# Designing a minibinder for the CAT RNA binding domain protein

Target, the CAT RNA binding domain protein: MLLIKRVFNNNSALVELGNNREAVVVGNGIAFKKTEGKEIDTSKVENIFYLENSATKRTIFSLLKNTPIDIAVTTMHVVNHAYKKYHYELFDYFYLSLSEHILGVYHRILDNTYQTSQIPDIKDEYPLENKIAQESVKIIERDLKIKLPVSERKNIMLHLINARIPEKNRSIEKKI

Starting binder: DEERRRRLRREIEEYKREVREIIDENEEVFKSGDDDDADEVFARILELLSKIANLKDELNELD

Here is the predicted structure of the unmutated complex.
Amino acid sequence: MLLIKRVFNNNSALVELGNNREAVVVGNGIAFKKTEGKEIDTSKVENIFYLENSATKRTIFSLLKNTPIDIAVTTMHVVNHAYKKYHYELFDYFYLSLSEHILGVYHRILDNTYQTSQIPDIKDEYPLENKIAQESVKIIERDLKIKLPVSERKNIMLHLINARIPEKNRSIEKKI
Amino acid sequence: DEERRRRLRREIEEYKREVREIIDENEEVFKSGDDDDADEVFARILELLSKIANLKDELNELD
């Protein structure tokens, strides 16, 4: 349930997700003729940006300042895809962890210094995250015009698992 | 079609410049500013990032 806390314009609003969780949502007409306390149509959400606390907001802003915009775009794209297709909710530190990871992988690919990940593949224990990670690899490759090493699916999967909102804290999807 | 791809790339770069300008102009908001002001700046950035993503999707459709 996404309840409006503040309308910025017809296409963007600050919303409450419950449990002191907030997000900025963007979508064409998402806040049209709506005011504080009204529910938004989640099918109109094109972009969601989780804003859990003030300290994290400052850290994320610093990341945006120091990270190429294309990296930020692809990280946002991954979060939005996970939300829209799977209702997969993430802590705001996911933006930090995934952006720093992608930037590091990007540089290692360009420098020919990357090394295959040695982490165990736990896809059988986390089939949803495996599916999201497979699709996220494709998003990153298209957005950045690169080929990711095969092991990156496992790495991205762990980022998702580590940053997933616990079941008890997730917003409840209402019928549309 | 080459002309359309050039226009899309130009629009993407223009939005990227606008994002960078907003980031540079609003550093003080995040150092000691009100959380409401910070949220507003994020909303402006997110709308531009959304436009960039949509333009990139459109560009990928041509290729």

No experiment stands behind the structures or binding outcomes here; all are computed predictions.

## Ile23Phe, Ile45Asn and Ser50Gly

Q: Do Ile23Phe, in the binder's first helix, and Ile45Asn and Ser50Gly, in its second, disrupt association with the target?

A: Yes, association is predicted to suffer, so the starting design remains the running best. Phe23 meets the same target residues as isoleucine: Phe61, Leu64 and Lys65. Asn45 puts a polar group at the edge of that greasy patch, and Gly50 loses serine's hydrogen bond to target Asn47. Any of these could contribute.

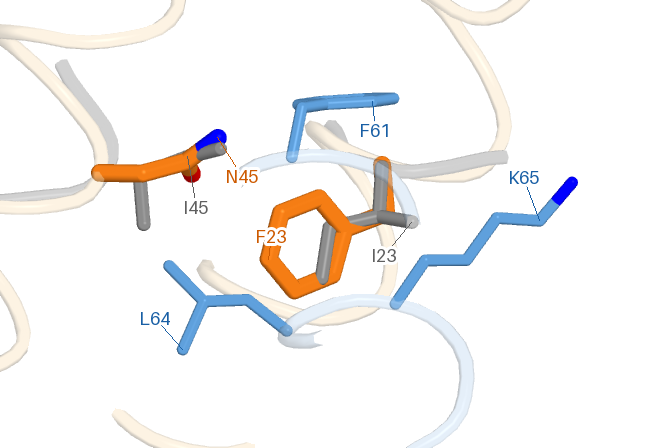
Ile23Phe and Ile45Asn near target Phe61, Leu64 and Lys65, with old side chains gray, new ones orange and target residues blue. Throughout, dashed lines are the polar contacts of just the one model drawn; some don't hold up in repeat predictions, and the text doesn't count them.

## Glu40Ala

Q: True or false: the Glu40Ala variant binds less tightly than the running best.

A: False; predicted binding is roughly equal. This second-helix position loses its salt bridge to target Arg6, but alanine still rests against target Phe8. The charge pair appears dispensable. Like any tie, this leaves the running best unchanged.

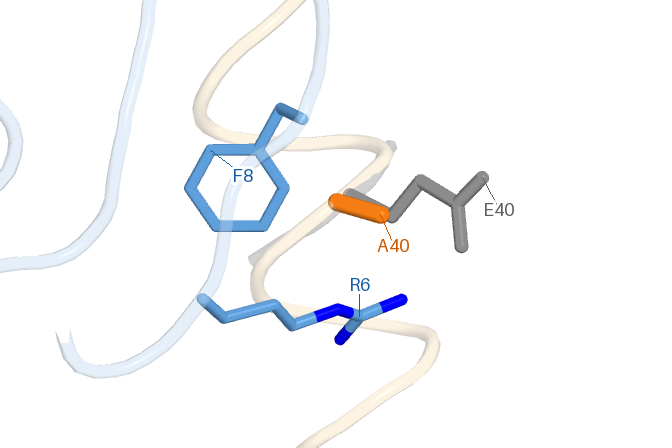
Glu40Ala beside target Arg6 and Phe8.

## Arg20Ser, Ile45Val and Leu49Ile

Q: How would Arg20Ser, Ile45Val and Leu49Ile change the interaction?

A: They are predicted to weaken it and are dropped. On the first helix, Ser20 loses arginine's packing against target Ile69. On the second, Val45 only grazes target Leu64, while Ile49 keeps leucine's contacts with target Val73 and Met76. Shorter or differently branched side chains may fit less snugly, but their effects cannot be separated.

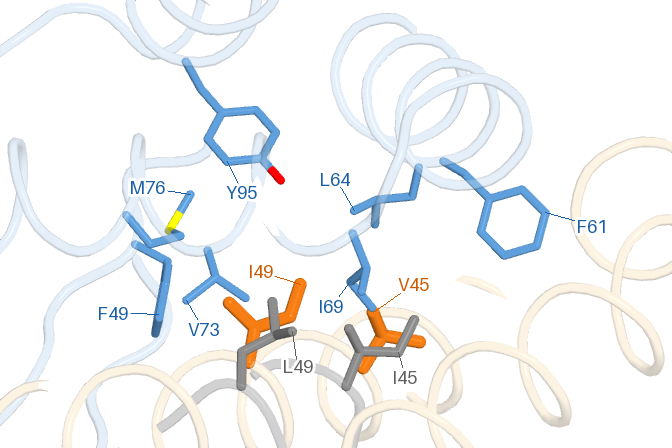
Leu49Ile and Ile45Val near target Phe61, Leu64, Val73 and Met76.

## Leu49Ala, Ser50Pro and Ala53Arg

Q: Is a variant with Leu49Ala, Ser50Pro and Ala53Arg in the second helix going to bind worse?

A: Yes, it is predicted to bind far worse and is discarded. No reliable bound arrangement emerges, so its contacts are unknown. Plausibly, alanine removes leucine's packing on target Val73 and Met76, proline distorts the helix, and arginine crowds a spot where alanine just reached target Val73.

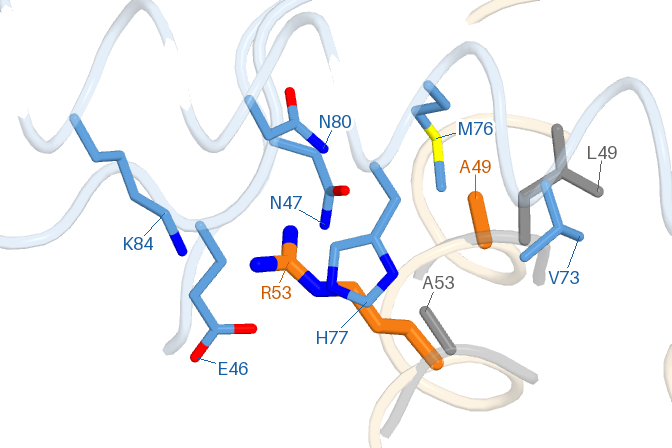
Leu49Ala and Ala53Arg laid onto the earlier design's pose, near target Val73, Met76, His77 and Asn80.

## Lys31Arg

Q: Does Lys31Arg disrupt the binder's association with the target?

A: No, predicted association is essentially unaffected. Late in the first helix, lysine only brushes target Arg58, and arginine makes no lasting contact. Exchanging positive charges at this fringe seems to matter little.

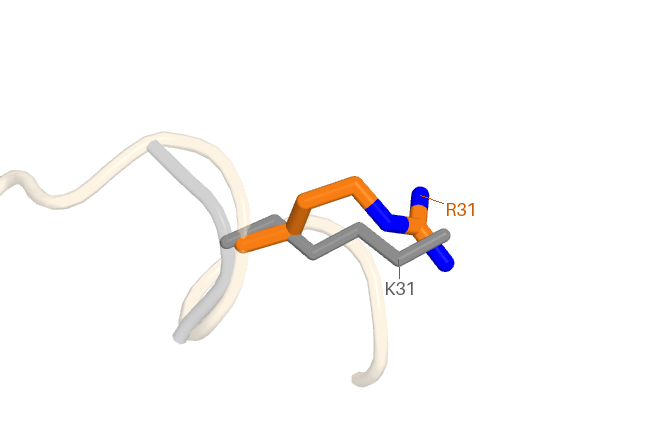
Lys31Arg, with no target residue close enough to draw.

## Phe30Gln

Q: True or false: the Phe30Gln variant binds less tightly than the running best.

A: True, it is predicted to bind less tightly, so phenylalanine stays. Both first-helix side chains touch target Phe61, but a polar amide is probably a poorer partner for that ring than another aromatic ring. Binder Glu27 also loses contact with target Phe61, and new contacts along the second helix apparently do not compensate.

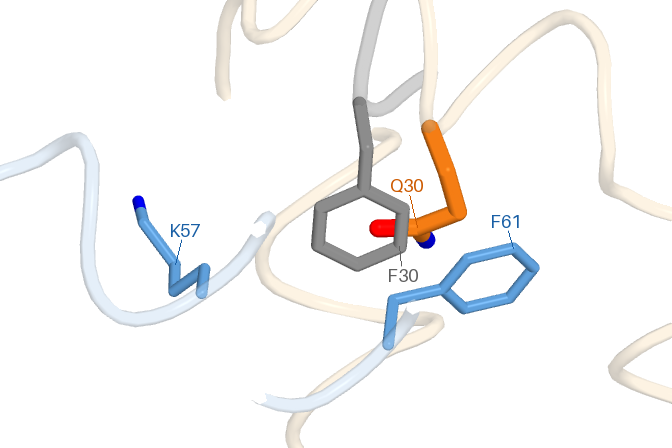
Phe30Gln beside target Lys57 and Phe61.

## Ile23Met

Q: How would Ile23Met change the interaction?

A: It likely wouldn't change the predicted binding. Methionine lies against target Phe61, Leu64 and Lys65, just as isoleucine does. A flexible hydrophobic chain seems to cover this helical patch equally well.

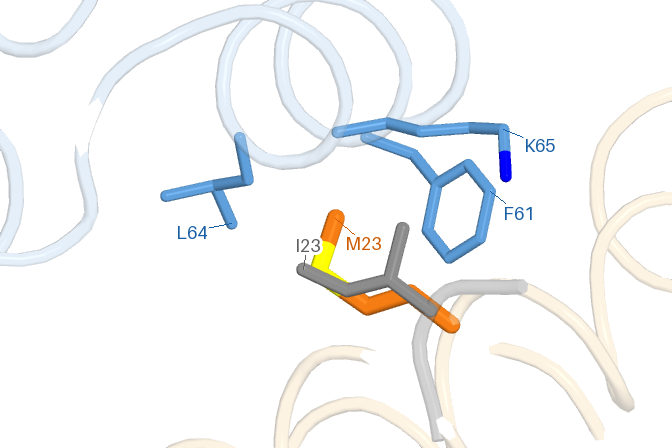
Ile23Met against target Phe61, Leu64 and Lys65.

## Ser50Gly

Q: Is the Ser50Gly variant going to bind worse?

A: No, it is expected to bind about equally. The hydrogen bond to target Asn47 disappears, leaving only glancing contact with that residue and target Met76. This suggests that the first variant's setback involves Ile23Phe, Ile45Asn or the combination, rather than glycine alone.

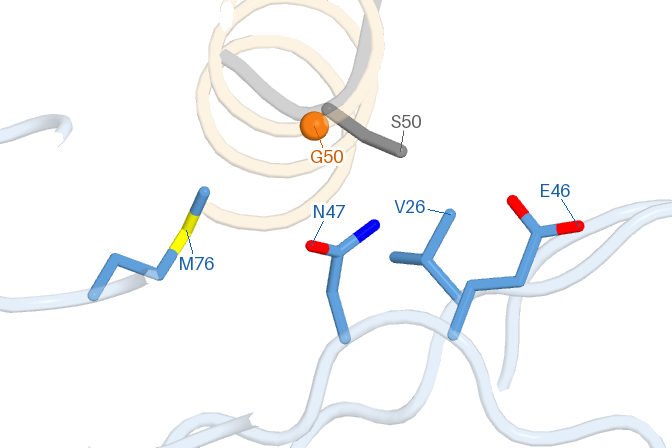
Ser50Gly near target Val26, Glu46, Asn47 and Met76.

## Asp39Thr

Q: Does Asp39Thr disrupt the binder's association with the target?

A: No, association is predicted to improve, and this variant becomes the running best. Early in the second helix, aspartate packs on target Phe8 and pairs with target Lys57, but also sits near the like charge of target Glu22. Threonine only lightly touches target Phe8, Val24, Leu51 and Lys57.

Removing a charge from these partly hydrophobic surroundings may be worth more than the lost salt bridge. The binder also settles against target Arg58, gaining packing from Phe30 and backbone hydrogen bonds from Val29 and Gly33.

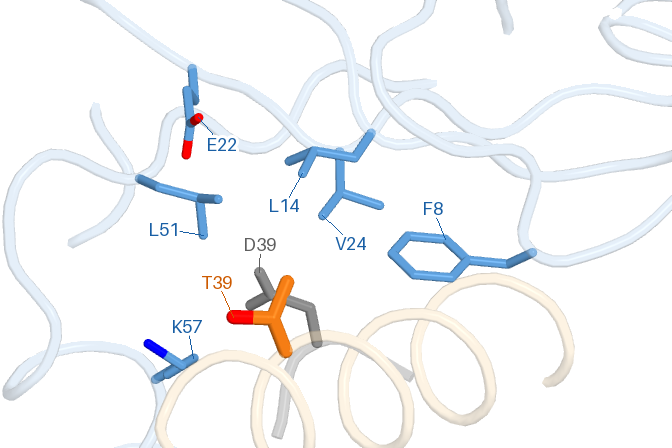
Asp39Thr among target Phe8, Glu22, Val24, Leu51 and Lys57.

## Leu46Ile, Lys56Leu and Asn60Tyr

Q: True or false: adding Leu46Ile, Lys56Leu and Asn60Tyr to the second helix makes the design bind less tightly than the running best.

A: False; it is predicted to bind more tightly, and all three join Thr39 in the new running best. Ile46 keeps leucine's contacts with target Val24, Phe49 and Met76. Leu56 packs on target His77, whereas lysine lay against target Val73 and Asp143. Tyr60 gives up asparagine's hydrogen bond to target Arg142 but still packs there, and hydrogen-bonds to the side chain and backbone of target Asp143.

Leucine's nonpolar surface and tyrosine's longer reach may suit this end of the site, but no substitution can take the credit alone.

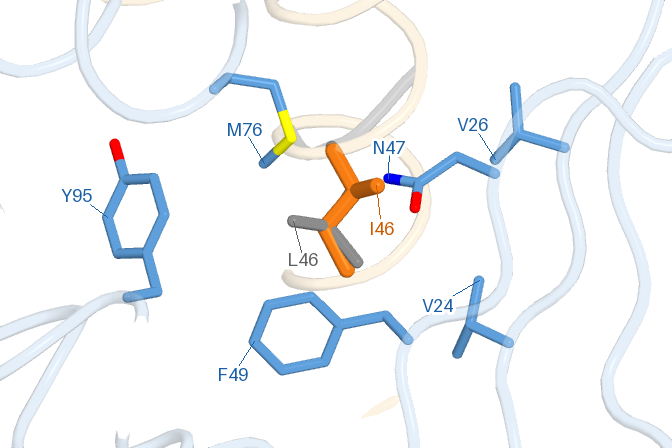
Leu46Ile near target Val24, Phe49 and Met76.

## Val29Ile, Ala43Leu and Leu49Val

Q: How would Val29Ile, Ala43Leu and Leu49Val change the interaction?

A: They are predicted to weaken it greatly and are not kept. Ile29 preserves the backbone hydrogen bond to target Arg58. Leu43 still touches target Phe8 but loses alanine's contact with target Val24, perhaps because it is too bulky to sit close to these strands. Val49 keeps target Val73 and Met76 but no longer reaches Ala72. Every variant replacing binder Leu49 fares worse, though always with other substitutions present.

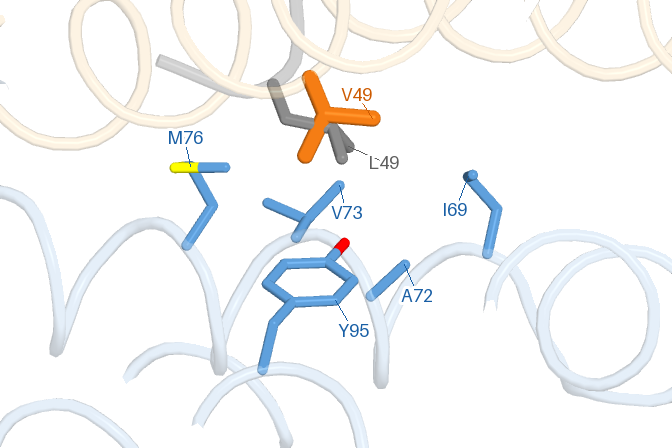
Leu49Val near target Ala72, Val73 and Met76.

## Glu40Asp, Ser50Thr and Ala53Gln

Q: Is the variant with Glu40Asp, Ser50Thr and Ala53Gln going to bind worse?

A: Yes, predicted binding is worse, so the running best stands. Asp40 keeps the salt bridge to target Arg6 but loses packing on Arg6 and Phe8. Thr50 moves its hydrogen bond from target Asn80 to Asn47 and touches target Val26. Gln53 keeps alanine's contact with target His77, reaches Met76 and hydrogen-bonds to Asn80.

Meanwhile, binder Val29, Phe30 and Gly33 all lose hold of target Arg58. The larger side chains may shift the binder, gaining local contacts at a cost elsewhere.

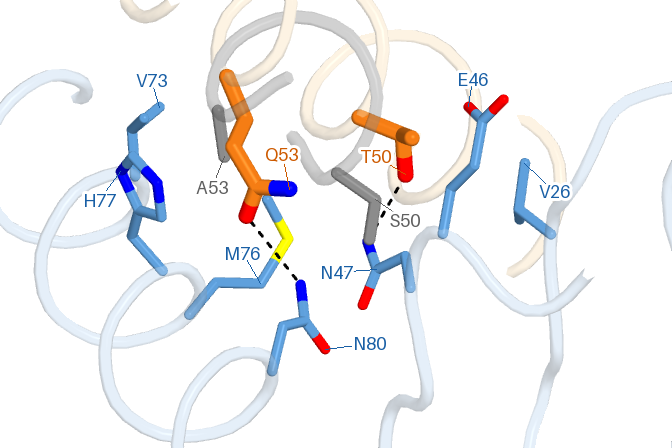
Ser50Thr and Ala53Gln near target Val26, Asn47, Met76, His77 and Asn80.

## Glu21Gln

Q: Does Glu21Gln disrupt the binder's association with the target?

A: No, the prediction is about the same. Neither side chain at this first-helix position holds a contact with the target, which probably explains why the charge is expendable.

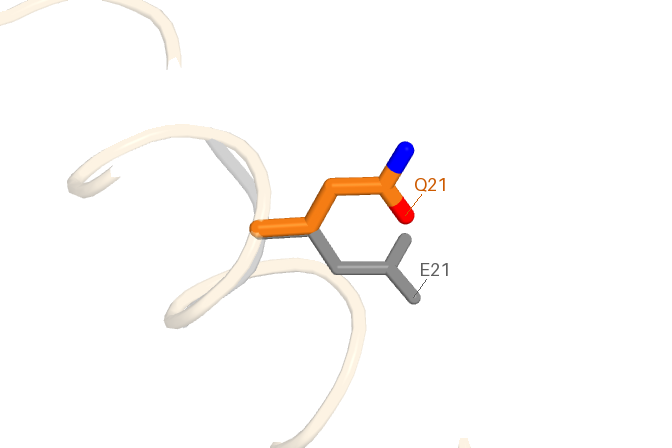
Glu21Gln, with no target residue near enough to show.

## Glu27Val, Ser50Val and Lys51Glu

Q: True or false: the variant with Glu27Val, Ser50Val and Lys51Glu binds less tightly than the running best.

A: False; modelled binding is roughly equal. Val27 still touches target Lys65 but cannot form glutamate's salt bridge. Val50 trades a hydrogen bond to target Asn80 for packing on target Val26, Asn47 and Met76. Glu51 loses lysine's faint contact with target Asn11. These changes may offset each other, or each may matter little.

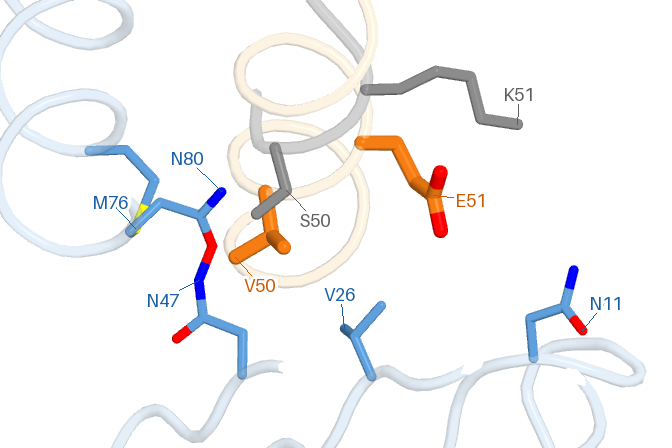
Ser50Val and Lys51Glu near target Asn11, Val26, Asn47, Met76 and Asn80.

## Glu47Gln

Q: How would Glu47Gln change the interaction?

A: Predicted binding would likely stay the same. From the second helix, glutamate hydrogen-bonds to target Asn9 and Asn11 and packs on Val26. Glutamine instead packs on target Asn11, Ser12 and Val26. This mostly polar patch seems to accept a similarly sized side chain with or without charge.

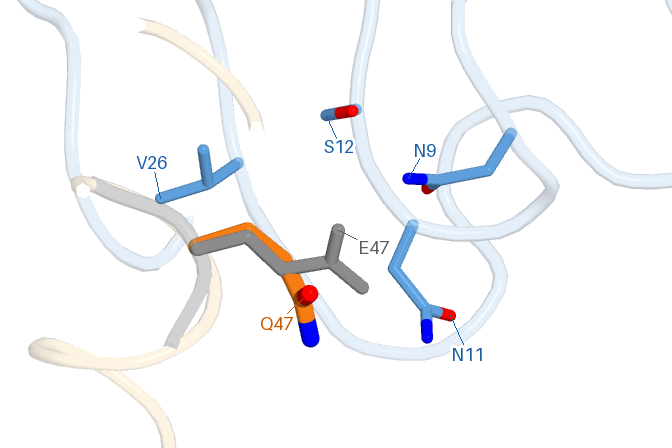
Glu47Gln near target Asn9, Asn11, Ser12 and Val26.

## Ala53Gly

Q: Is the Ala53Gly variant going to bind worse?

A: No, it is predicted to bind about equally. Alanine's packing on target His77 gives way to a backbone hydrogen bond with the same residue. The helices apparently approach closely enough here for a very small residue to suffice.

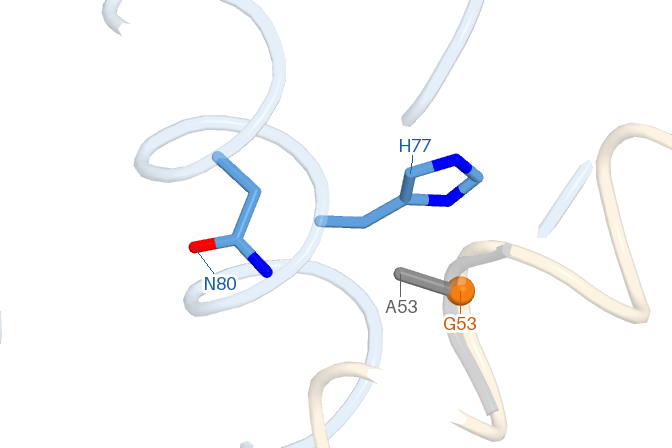
Ala53Gly beside target His77 and Asn80.

## Val19Ile

Q: Does Val19Ile disrupt the binder's association with the target?

A: No, computed association is about unchanged. Both branched side chains pack from the first helix onto target Ile69. The extra carbon finds no new partner, so valine seems sufficient.

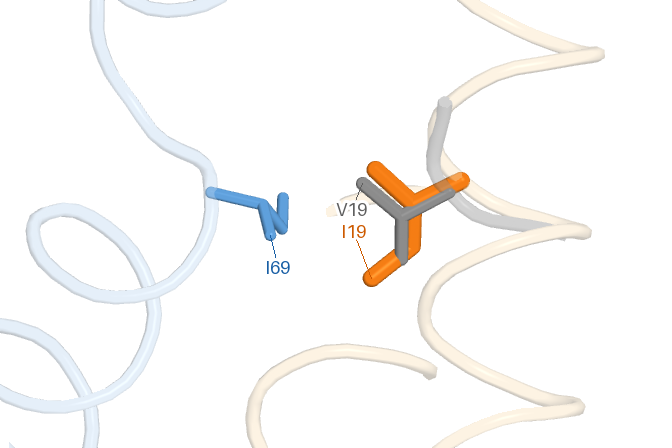
Val19Ile against target Ile69.

## Ser50Val

Q: True or false: the Ser50Val variant binds less tightly than the running best.

A: False; binding is predicted to be roughly equal. Valine gives up the hydrogen bond to target Asn80 and packs on target Met76, while binder Asn54 picks up a bond to Asn80. Together with the glycine result, this suggests that serine's hydroxyl is optional.

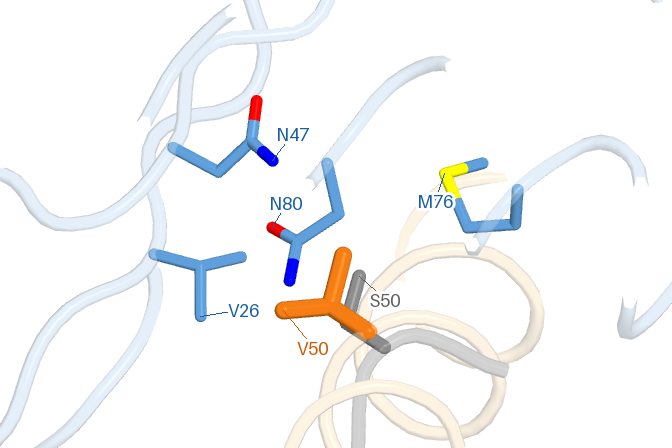
Ser50Val near target Val26, Asn47, Met76 and Asn80.

## Glu27Val

Q: How would Glu27Val change the interaction?

A: It is expected to make little difference. This first-helix position loses its packing and salt bridge with target Lys65 and rests on target Phe61 instead. Hydrophobic contact may make up for the charge pair.

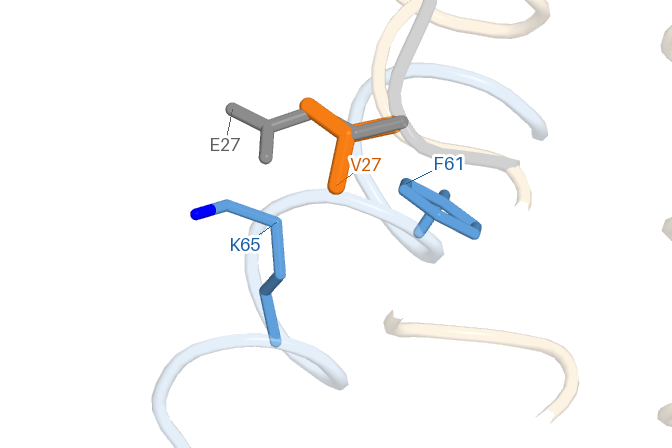
Glu27Val beside target Phe61 and Lys65.

## What the target wants from a binder

The overall best design carries Asp39Thr, Leu46Ile, Lys56Leu and Asn60Tyr. It is predicted to bind far better than the starting design, with a confidently modelled interface.

Final binder: DEERRRRLRREIEEYKREVREIIDENEEVFKSGDDDDATEVFARIIELLSKIANLLDELYELD

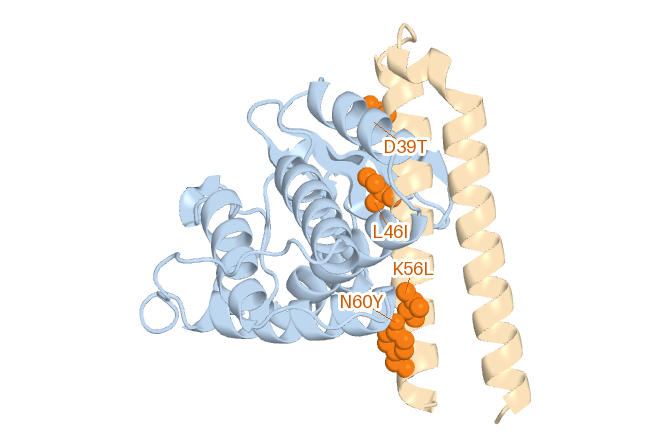
The final complex, with the target pale blue, the binder pale orange and side chains that differ from the start as orange spheres.

The predictions favor a hydrophobic core. On the binder's first helix, that means valine or isoleucine at 19 against target Ile69, isoleucine or methionine at 23 against Phe61 and Leu64, and phenylalanine rather than glutamine at 30 against Phe61. On the second, binder Phe42 and Ile46 cover target Phe49 and its neighbors, Ile45 meets target Phe61, and Leu49 lies on target Ala72, Val73 and Met76.

Around that core, they favor neutral threonine over aspartate at binder position 39, near target Glu22. Binder Leu56 against target His77 and Tyr60 against target Arg142 and Asp143 are favored as a set with Ile46. Binder positions 21, 27, 31, 40, 47 and 50 tolerate some change, and the salt bridges at 27 and 40 appear optional.

The predictions argue against replacing binder Ile45 or Leu49, enlarging Ala43 or Ala53, or putting proline at 50. These cautions come from combined substitutions, so they are less certain than the case for keeping Phe30.